# Side-chain replacements in a nanobody against a Verrucomicrobiae kinase

The target was a non-specific serine/threonine protein kinase from Verrucomicrobiae, possibly a single domain of it.

Target sequence: MLHIVTPLIVSKESKSRSTVLWKDPHSPSWVADVFRLWKETARPYPTSDYTVFKNGSRSIVARWKSSDGPFIIKHYKTPGLRRRVRFAFSKSRCMQNWHMSELCHSLGLAVPKFIFVAEERWVGLPGRSLSIMEYIKGIPLHLWATSESRTATEIREVAVKLAKEIDRLSTAMITHGDCKASNIIVTGDHQPYFVDLDGAIQHRSRSAFRKAYFKDARRFRANWLQDDTGELFSNVFSDHPLHS

Starting nanobody, numbered sequentially along the chain: EVQLLESGGGLVQAGDSLRLSCAASGRTDDDYIMGWFRQAPGKEREFVAAIILLDDSTYYADSVKGRFTISRDNAKNTVYLQMNSLKPEDTAIYYCAAYDDISDSNPRTPENYDYWGQGTQVTVSS

A model of the two together, with the target as the first chain:
Amino acid sequence: MLHIVTPLIVSKESKSRSTVLWKDPHSPSWVADVFRLWKETARPYPTSDYTVFKNGSRSIVARWKSSDGPFIIKHYKTPGLRRRVRFAFSKSRCMQNWHMSELCHSLGLAVPKFIFVAEERWVGLPGRSLSIMEYIKGIPLHLWATSESRTATEIREVAVKLAKEIDRLSTAMITHGDCKASNIIVTGDHQPYFVDLDGAIQHRSRSAFRKAYFKDARRFRANWLQDDTGELFSNVFSDHPLHS
Amino acid sequence: EVQLLESGGGLVQAGDSLRLSCAASGRTDDDYIMGWFRQAPGKEREFVAAIILLDDSTYYADSVKGRFTISRDNAKNTVYLQMNSLKPEDTAIYYCAAYDDISDSNPRTPENYDYWGQGTQVTVSS
């Protein structure tokens, strides 16, 4: 049961056009301004303190340094027709990512918390969407672990924490789906955070979970094929997930 | 907006040491990456060293490992490149550079750097 349905607000603009949205009750007031600009333009962000991390064919990912701290703004472009029809019968990428993040957060996992999501709809078909989430201030795991100043003691500390996070995912039969080192951000207090939950799945069967789990384990180990650092991460994935 | 000013270049003999400084002014958040690049006459600009200001993570080109050290002072607005055991092959213009996007970028890639200093000449005679 991957996507727990939470209350969404539907704002109808016309008979054929609506916007579905959710906002954290404690979200900053500027969120309303970002939403209004997003509705009016292709660039819904303030221009100062805005850094684009990724400008791809399907989405733009940017960091915005607000008066209340930095946030990630992700703008999903209108999907192609085939994907739009698929999303009429299932959650869009933006909504799936939001629901999975809420589930992981509720389990005590270190993941970015969402504060706002919105999705345009035309005759029930999804268009473009927007998400705003916590910015995790840190360094991607492979870059962090391969620094010349990094000690084995520090790497082992993070590896232990990461193993605990993988264990928490396992007890809920969740797999990340693309467990590469660039999807793990290490903060200044050496806490690993999982980011980019687009591929994460909560499995209904132990067999499906185990197959996906060992696929993630192979993907993670592949980060270190040209690097002795990988031996310090050898215990992150267990040979016996779902123990107990 | 970050402005970078290098200093400390000069003429030295092989085997000598030299310390370059890069003073940063303007916006100086602790999530910046600061790097040193060099360009010899007739050659492409090449990576030398980088430091991530968040936790002082450091990175070096293979040609300078063990000889060069990147560091910063405790005020966190100046970055240093300590160059020991200098060789004639180290002769180049040395550039300080910076950017603030560590999530998806390689600090060894000059195209990722948004801000550049004017450069300082280092000449190592044999």
């Amino acid at each position: 049961m991957l996507h727990i349905v939470t209350p969404l607000i539907v704002s109808k603009e016309s008979k054929s056009r609506s916007t579905v949205l959710w906002k954290d009750p404690h979200s900053p007031s500027w969120v309303a301004d970002v939403f209004r600009l997003w509705k009016e333009t292709a660039r819904p962000y303030p221009t100062s303190d805005y850094t684009v991390f990724k400008n791809g064919s399907r989405s733009i990912v940017a960091r915005w340094k607000s008066s209340d701290g930095p946030f990630i703004i992700k703008h999903y472009k209108t999907p192609g027709l085939r994907r739009r029809v698929r999303f009429a019968f299932s959650k869009s990428r933006c909504m799936q990512n939001w629901h999975m993040s809420e589930l992981c957060h509720s389990l005590g996992l270190a993941v970015p918390k969402f504060i706002f999501v919105a999705e345009e709809r035309w005759v029930g078909l999804p268009g473009r969407s927007l998400s705003i989430m916590e910015y995790i201030k840190g360094i991607p795991l492979h870059l962090w672990a391969t620094s010349e100043s990094r000690t084995a003691t520090e790497i082992r500390e993070v590896a232990v924490k990461l193993a605990k996070e993988i264990d928490r995912l396992s007890t809920a039969m969740i797999t990340h789906g693309d467990c590469k080192a660039s999807n793990i951000i290490v903060t200044g207090d050496h806490q690993p955070y999982f980011v980019d939950l687009d591929g994460a799945i909560q499995h209904r069967s132990r067999s499906a979970f185990r197959k996906a789990y060992f696929k993630d384990a192979r993907r993670f180990r592949a980060n270190w094929l040209q690097d002795d650092t990988g031996e310090l991460f050898s215990n992150v994935f267990s040979d016996h997930p779902l123990h107990s | 907006e970050v402005q970078l000013l290098e200093s400390g270049g000069g003429l030295v003999q092989a085997g000598d040491s030299l310390r370059l400084s890069c003073a940063a002014s303007g916006r100086t958040d602790d999530d910046y990456i600061m790097g040193w690049f060099r360009q010899a006459p007739g050659k492409e600009r090449e990576f030398v060293a980088a430091i991530i200001l968040l936790d002082d993570s450091t990175y070096y080109a293979d040609s300078v490992k063990g000889r060069f050290t990147i560091s910063r002072d405790n005020a966190k607005n100046t970055v240093y490149l300590q160059m020991n055991s200098l060789k004639p092959e180290d002769t180049a213009i040395y550039y300080c550079a910076a950017y603030d996007d560590i999530s998806d970028s390689n600090p060894r890639t000059p195209e990722n750097y948004d801000y550049w200093g004017q450069g300082t000449q280092v000449t190592v005679s044999s």

All structures and binding effects described here were computed predictions, and none was measured.

## 1. Tyr59Leu

The binder's Tyr59, in CDR2, hydrogen-bonded to the backbone of target Leu143 and packed against Leu143 and Ser147. The predicted affinity with Tyr59Leu trailed far behind that of the starting design, which remained the current lead. No reliable pose emerged. Leucine has neither the hydroxyl nor the broad ring of tyrosine, and either loss may have mattered.

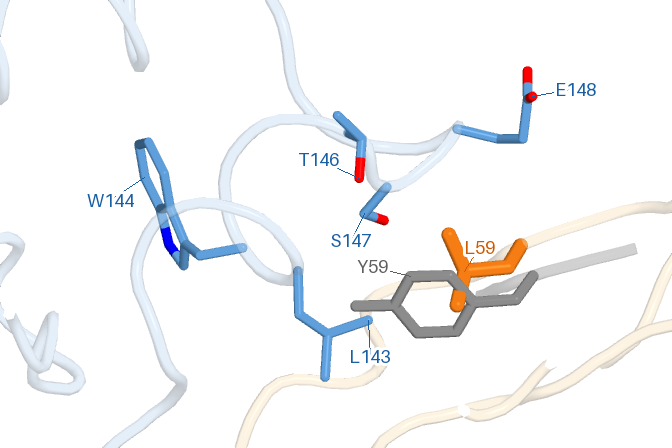
Tyr59Leu beside target Leu143, Thr146 and Ser147, with the old side chain gray, the new one orange and target residues blue. Dashes in these pictures mark polar contacts in a single prediction; the text goes by what most predictions agree on, which may be fewer bonds.

## 2. Asp30Lys

Asp30, in the binder's CDR1, formed a salt bridge with target Lys137. When Asp30Lys was modeled, binding appeared essentially unaffected, and the replacement was not kept. Lys30 found no lasting partner, while binder Thr58 gained a backbone hydrogen bond to target Ser149. The original bridge seemed dispensable here, perhaps because a flexible lysine could turn away from the like charge.

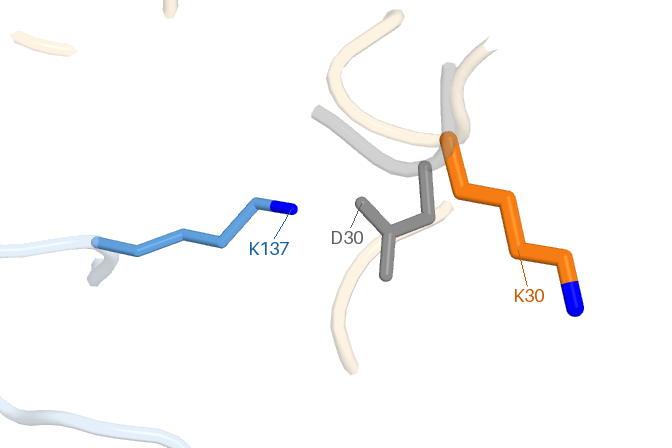
Asp30Lys near target Lys137.

## 3. Ile52Met

The binder's Ile52, in CDR2, rested against target Ile139 and Leu143. Ile52Met was classified as affinity-reducing in the prediction and was set aside. Methionine touched the same residues, so the contacts did not explain the decline. A stiffer, branched side chain may simply have fitted this hydrophobic patch better.

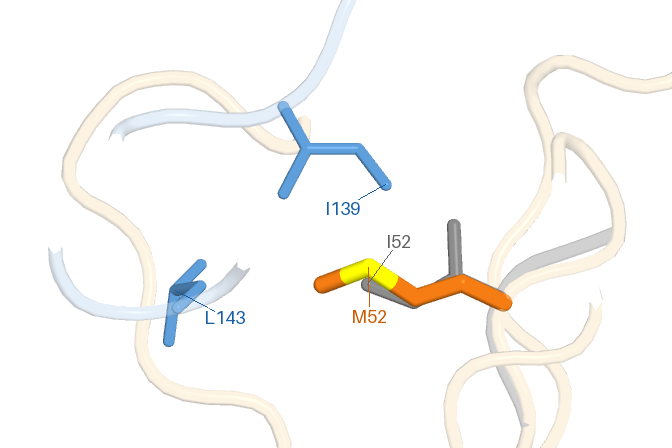
Ile52Met with target Ile139 and Leu143.

## 4. Asp100Glu

Asp100, in the binder's CDR3, held target Arg63 through a salt bridge and a backbone hydrogen bond. The Asp100Glu form was predicted to grip the target more tightly and became the current lead. Glu100 gave up the hydrogen bond but kept the bridge and packed against target Thr51. Binder Asp31 and Asp55 also settled against target Arg63 and Ile139, respectively. The extra methylene probably let the acid lie along the target's strands while still reaching the arginine.

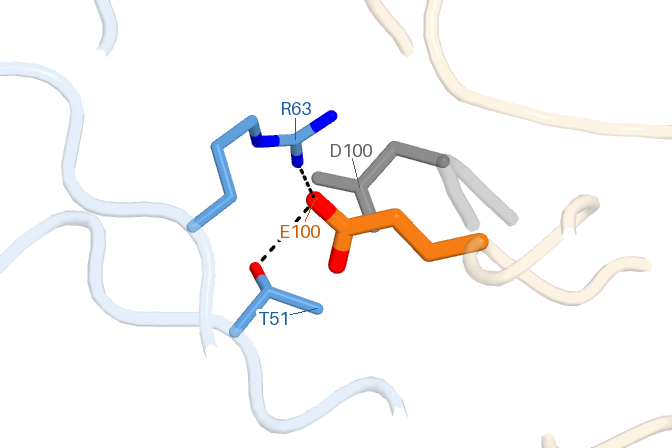
Asp100Glu with target Thr51 and Arg63.

## 5. Arg27Asn/Ser57Asn

The binder's Arg27, in CDR1, paired with target Asp49 but lay near the like charge of target Lys65. Ser57, in CDR2, hydrogen-bonded to target Arg150. According to the structural model, Arg27Asn/Ser57Asn greatly decreased binding, and neither replacement was retained. The complex could not be placed with confidence. A lost salt bridge or crowding at position 57 could have been responsible, but the paired change did not separate them.

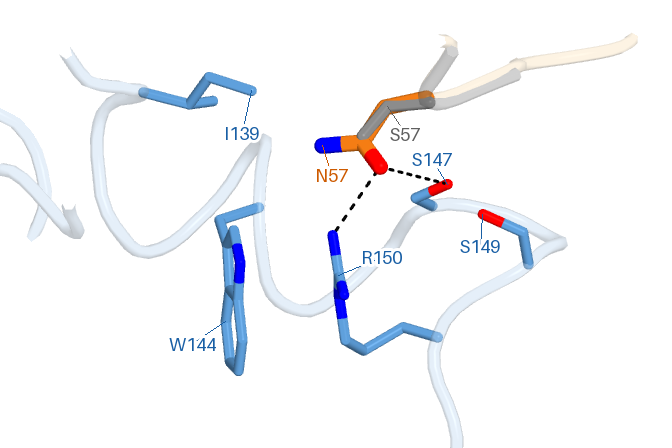
Ser57Asn near target Ser147, Ser149 and Arg150.

## 6. Asp104Ala

Asp104, in the binder's CDR3, formed a salt bridge with target Lys54 and a hydrogen bond with Ser182. The computed affinity with Asp104Ala roughly equaled that of the current lead, which stayed in place. Ala104 only grazed target Pro140 and Ser182. Elsewhere, binder Glu100 gained a bridge to target Lys65, and binder Asp55 left target Ile139. The aspartate's bonds were apparently worth little, or were offset by this rearrangement.

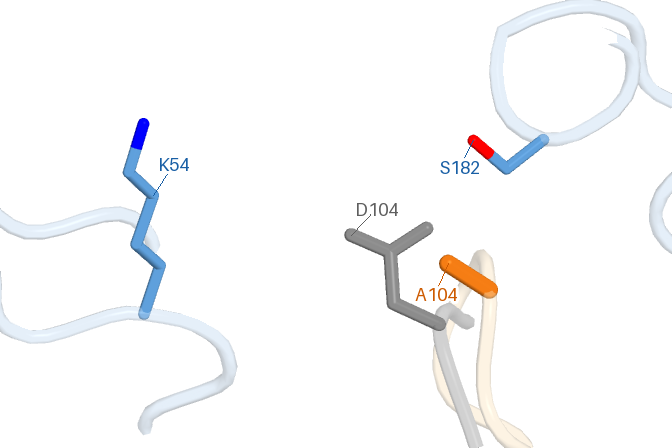
Asp104Ala near target Lys54 and Ser182.

## 7. Ser57Trp/Asp101Phe

Binder Ser57 hydrogen-bonded to target Arg150, and Asp101, in CDR3, lay against target Phe53. Modeled together, Ser57Trp/Asp101Phe appeared to impair binding severely, and the pair was dropped. Trp57 leaned on Arg150 without the hydrogen bond, while Phe101 reached target Ile139, Pro140 and Leu143. That hydrophobic packing looked reasonable, which cast suspicion on the bulky tryptophan, though neither replacement was tested alone.

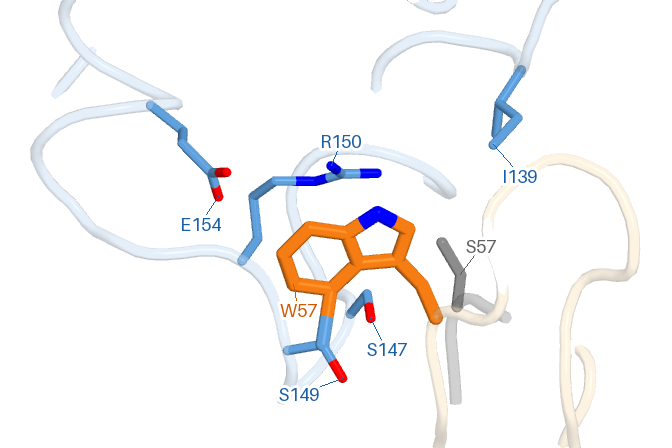
Ser57Trp near target Ile139, Ser149 and Arg150.

## 8. Tyr59Thr

In the current lead, binder Tyr59 bonded to the backbone of target Leu143 and lay across Leu143, Thr146 and Ser147. The prediction classed Tyr59Thr as strongly affinity-reducing, so tyrosine stayed. As with leucine, there was no dependable pose. Threonine has a hydroxyl but holds it close to the main chain. Both results suggested that tyrosine's length and ring were needed to cover the end of this target helix and reach its backbone.

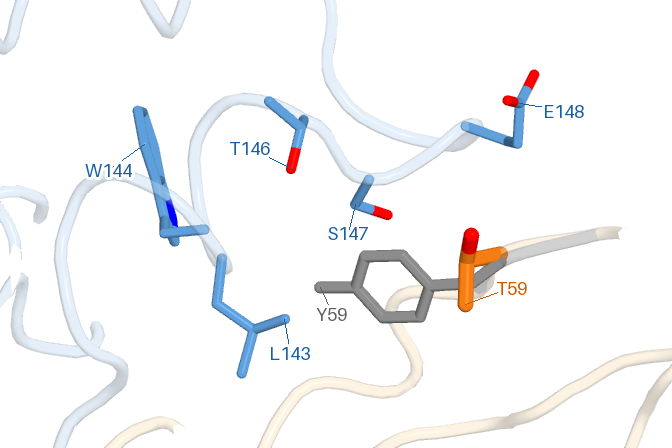
Tyr59Thr laid onto the earlier design's pose, beside target Leu143, Thr146 and Ser147.

## 9. Asp104Ser

This step returned to binder Asp104 and its bonds with target Lys54 and Ser182. The Asp104Ser form was expected to grip about as tightly as the current lead and was not adopted. Ser104 merely brushed target Pro140, and binder Glu100 again picked up target Lys65. With alanine and serine both tolerated, position 104 looked peripheral, plausibly because exposed polar bonds gain little over bonds to water.

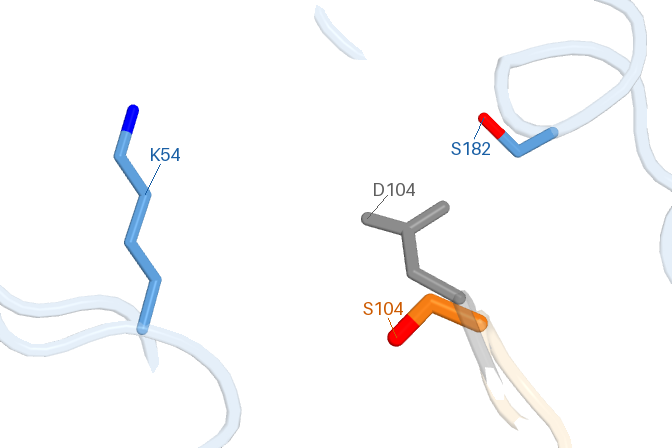
Asp104Ser near target Lys54 and Ser182.

## 10. Thr58Lys/Pro107Val

The binder's Thr58, in CDR2, made backbone hydrogen bonds with target Ser147 and Glu148, and Pro107, in CDR3, packed against target Leu143. In the model, Thr58Lys/Pro107Val left binding about where it was, and the current lead stood. Both new residues preserved those contacts. Main-chain bonds can survive a change of side chain, and valine offers a small nonpolar surface much as proline does, which probably accounted for the tolerance.

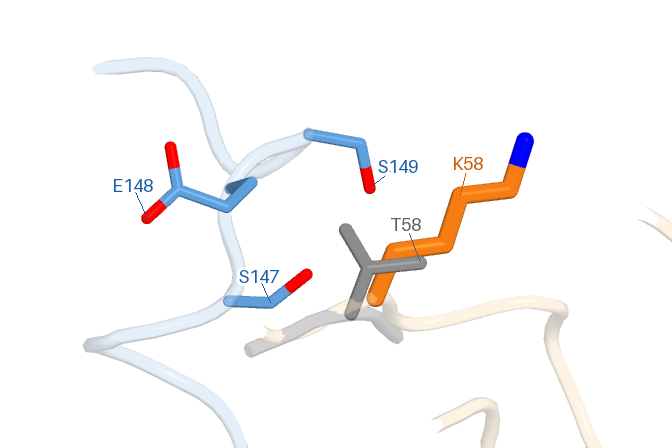
Thr58Lys beside target Ser147, Glu148 and Ser149.

## 11. Ser57Tyr

Here binder Ser57, the hydrogen-bond partner of target Arg150, was replaced on its own. The affinity predicted for Ser57Tyr fell far below that of the current lead, and serine was kept. No trustworthy pose was found. Asparagine, tryptophan and tyrosine are all larger than serine, and every design carrying one here fared badly. Limited room beside the target's Arg150 loop was a likely common cause, although only tyrosine was tested in isolation.

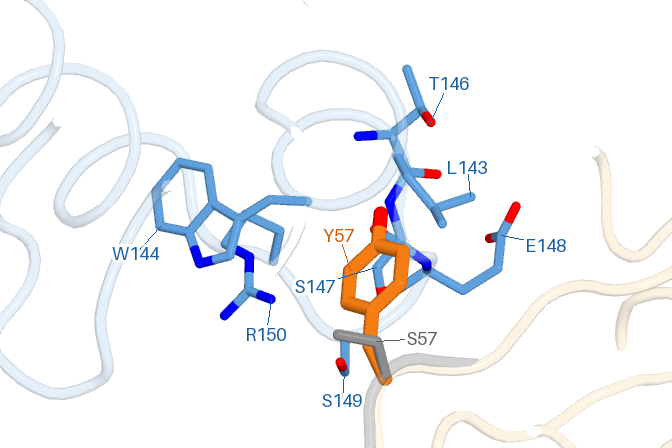
Ser57Tyr laid onto the earlier design's pose, near target Ser147, Ser149 and Arg150.

## 12. Asp55Gly

Asp55, in the binder's CDR2, formed a salt bridge with target Arg150 and touched Ile139. Modeling indicated that Asp55Gly impaired binding, and it was discarded. Gly55 made no persistent contact, and its neighbor Leu54 also lost touch with target Ile139. Removing the side chain probably cost a useful charge pair and may have loosened the loop as well.

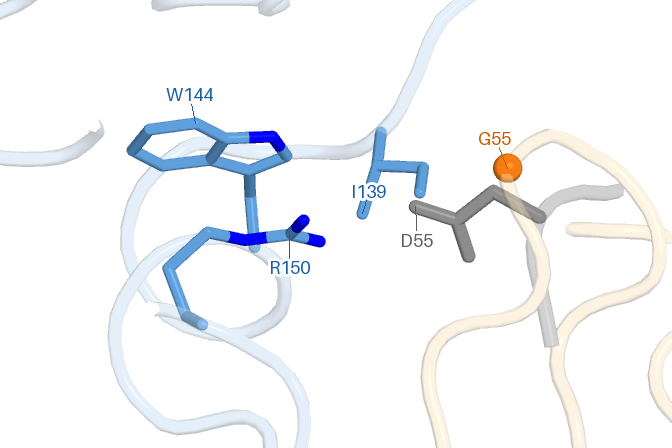
Asp55Gly near target Ile139, Trp144 and Arg150.

## 13. Leu54Phe/Ile102Val

The binder's Leu54, in CDR2, packed along target Lys137, Gly138 and Ile139. Ile102, in CDR3, had only glancing contact with target Gly138 through Pro140 and with Leu143. Leu54Phe/Ile102Val was classed as affinity-enhancing by the prediction, and this variant became the current lead.

Phe54 kept leucine's partners and extended to target Thr187 and Gly188, while Val102 had no stable contact. Binder Glu100 also gained the bridge to target Lys65. A flat ring suits a surface where glycines leave the backbone exposed, so phenylalanine was a plausible contributor, but the credit could not be divided between the replacements.

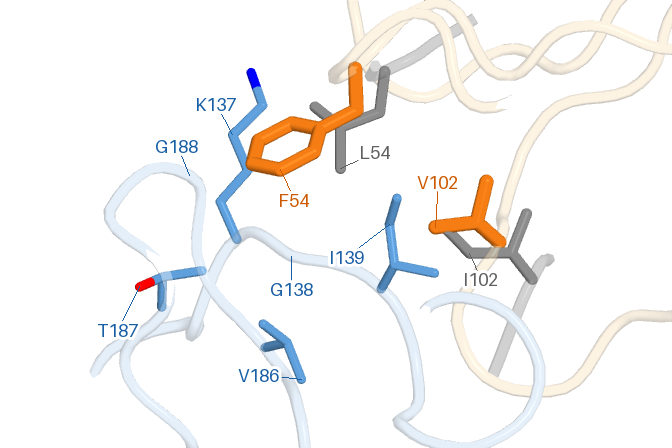
Leu54Phe/Ile102Val with target Lys137, Gly138, Ile139, Thr187 and Gly188.

## 14. Asp30His

Binder Asp30 now packed against target Lys137 as well as forming a salt bridge with it. The Asp30His form was predicted to grip less tightly and was not carried forward. His30 kept the packing but exchanged the bridge for a hydrogen bond. Charge loss alone was an unconvincing explanation, since lysine had been tolerated in step 2. The rigid ring may have fitted awkwardly, or the position may have mattered more in the newer design.

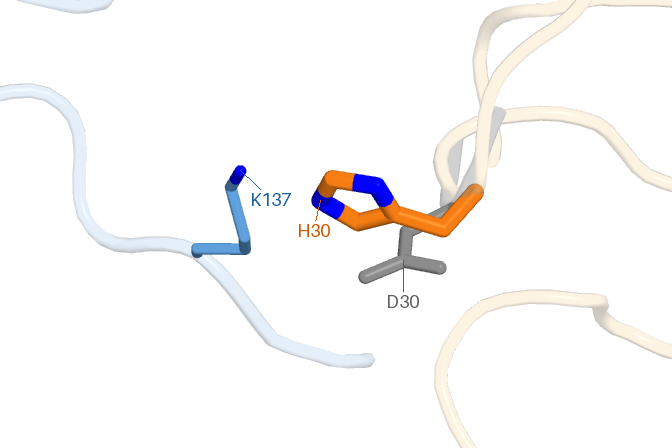
Asp30His beside target Lys137.

## 15. Asp101Met

The binder's Asp101 made only faint contact with target Phe53. According to the structural model, Asp101Met greatly increased binding, and the variant became the current lead. Met101 packed against target Ile139, Pro140 and Leu143 and made a backbone hydrogen bond to Arg63. Binder Asp31 gained a hydrogen bond to target Tyr135, and binder Ser105 a backbone hydrogen bond to target His142.

A poorly used charge had given way to a flexible nonpolar chain beside a hydrophobic patch, which probably explained the gain. Phenylalanine had reached the same patch in step 7, where Ser57Trp may have masked any benefit.

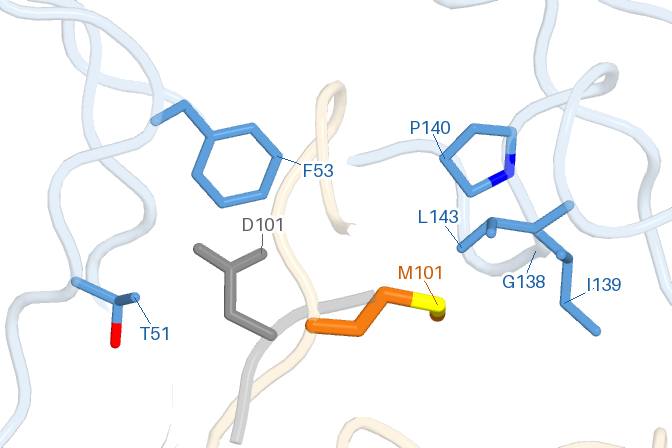
Asp101Met with target Phe53, Ile139, Pro140 and Leu143.

## 16. Asp31Leu

Asp31, in the binder's CDR1, formed salt bridges with target Arg63, Lys65 and Lys137, hydrogen-bonded to Tyr135, and packed against Arg63 and Tyr135. The computed affinity with Asp31Leu lagged far behind that of the current lead, so aspartate remained. Leu31 had no lasting contact. Binder Asp30 took over the bridges to target Arg63 and Lys65, while binder Glu100 lost both. Leucine could not balance this positive cluster, and the disturbance apparently spread to CDR3.

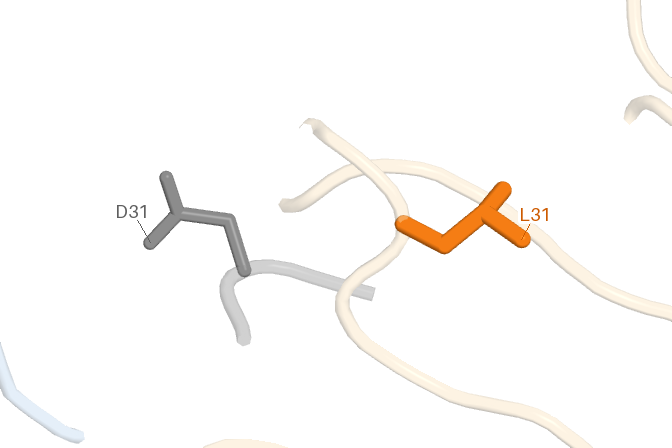
Asp31Leu with the old binder laid onto the new pose, where no target residue was close enough to draw.

## The resulting design

The best design came from step 15 and carried Leu54Phe/Asp100Glu/Asp101Met/Ile102Val. Its interface was modeled with confidence, and its predicted binding far exceeded that of the starting nanobody.

Final sequence: EVQLLESGGGLVQAGDSLRLSCAASGRTDDDYIMGWFRQAPGKEREFVAAIILFDDSTYYADSVKGRFTISRDNAKNTVYLQMNSLKPEDTAIYYCAAYEMVSDSNPRTPENYDYWGQGTQVTVSS

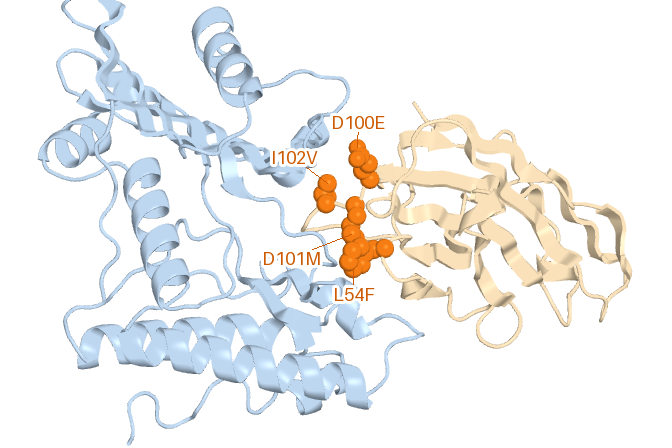
The whole final complex, with the target pale blue, the binder pale orange and side chains that differ from the start as orange spheres.

## What the predictions favored

At the target's hydrophobic patch of Ile139, Pro140 and Leu143, the predictions favored nonpolar binder residues of suitable shape: methionine at 101 and isoleucine at 52. Phenylalanine at 54, reaching toward target Thr187 and Gly188, was favored in combination with valine at 102.

The target's positive charges called for acids on the binder. Asp31 served the cluster of target Arg63, Lys65 and Lys137, the longer Glu100 shared Arg63 and Lys65, and Asp55 paired with target Arg150. Along the target stretch from Leu143 to Arg150, the models favored tyrosine at binder position 59 and a small serine at 57. Binder position 104 was permissive, and 58 and 107 tolerated a joint change.

The changes to avoid in the binder, by these predictions, were shortening Tyr59, enlarging Ser57, removing the acid at 31 or 55, and placing methionine at 52 or histidine at 30.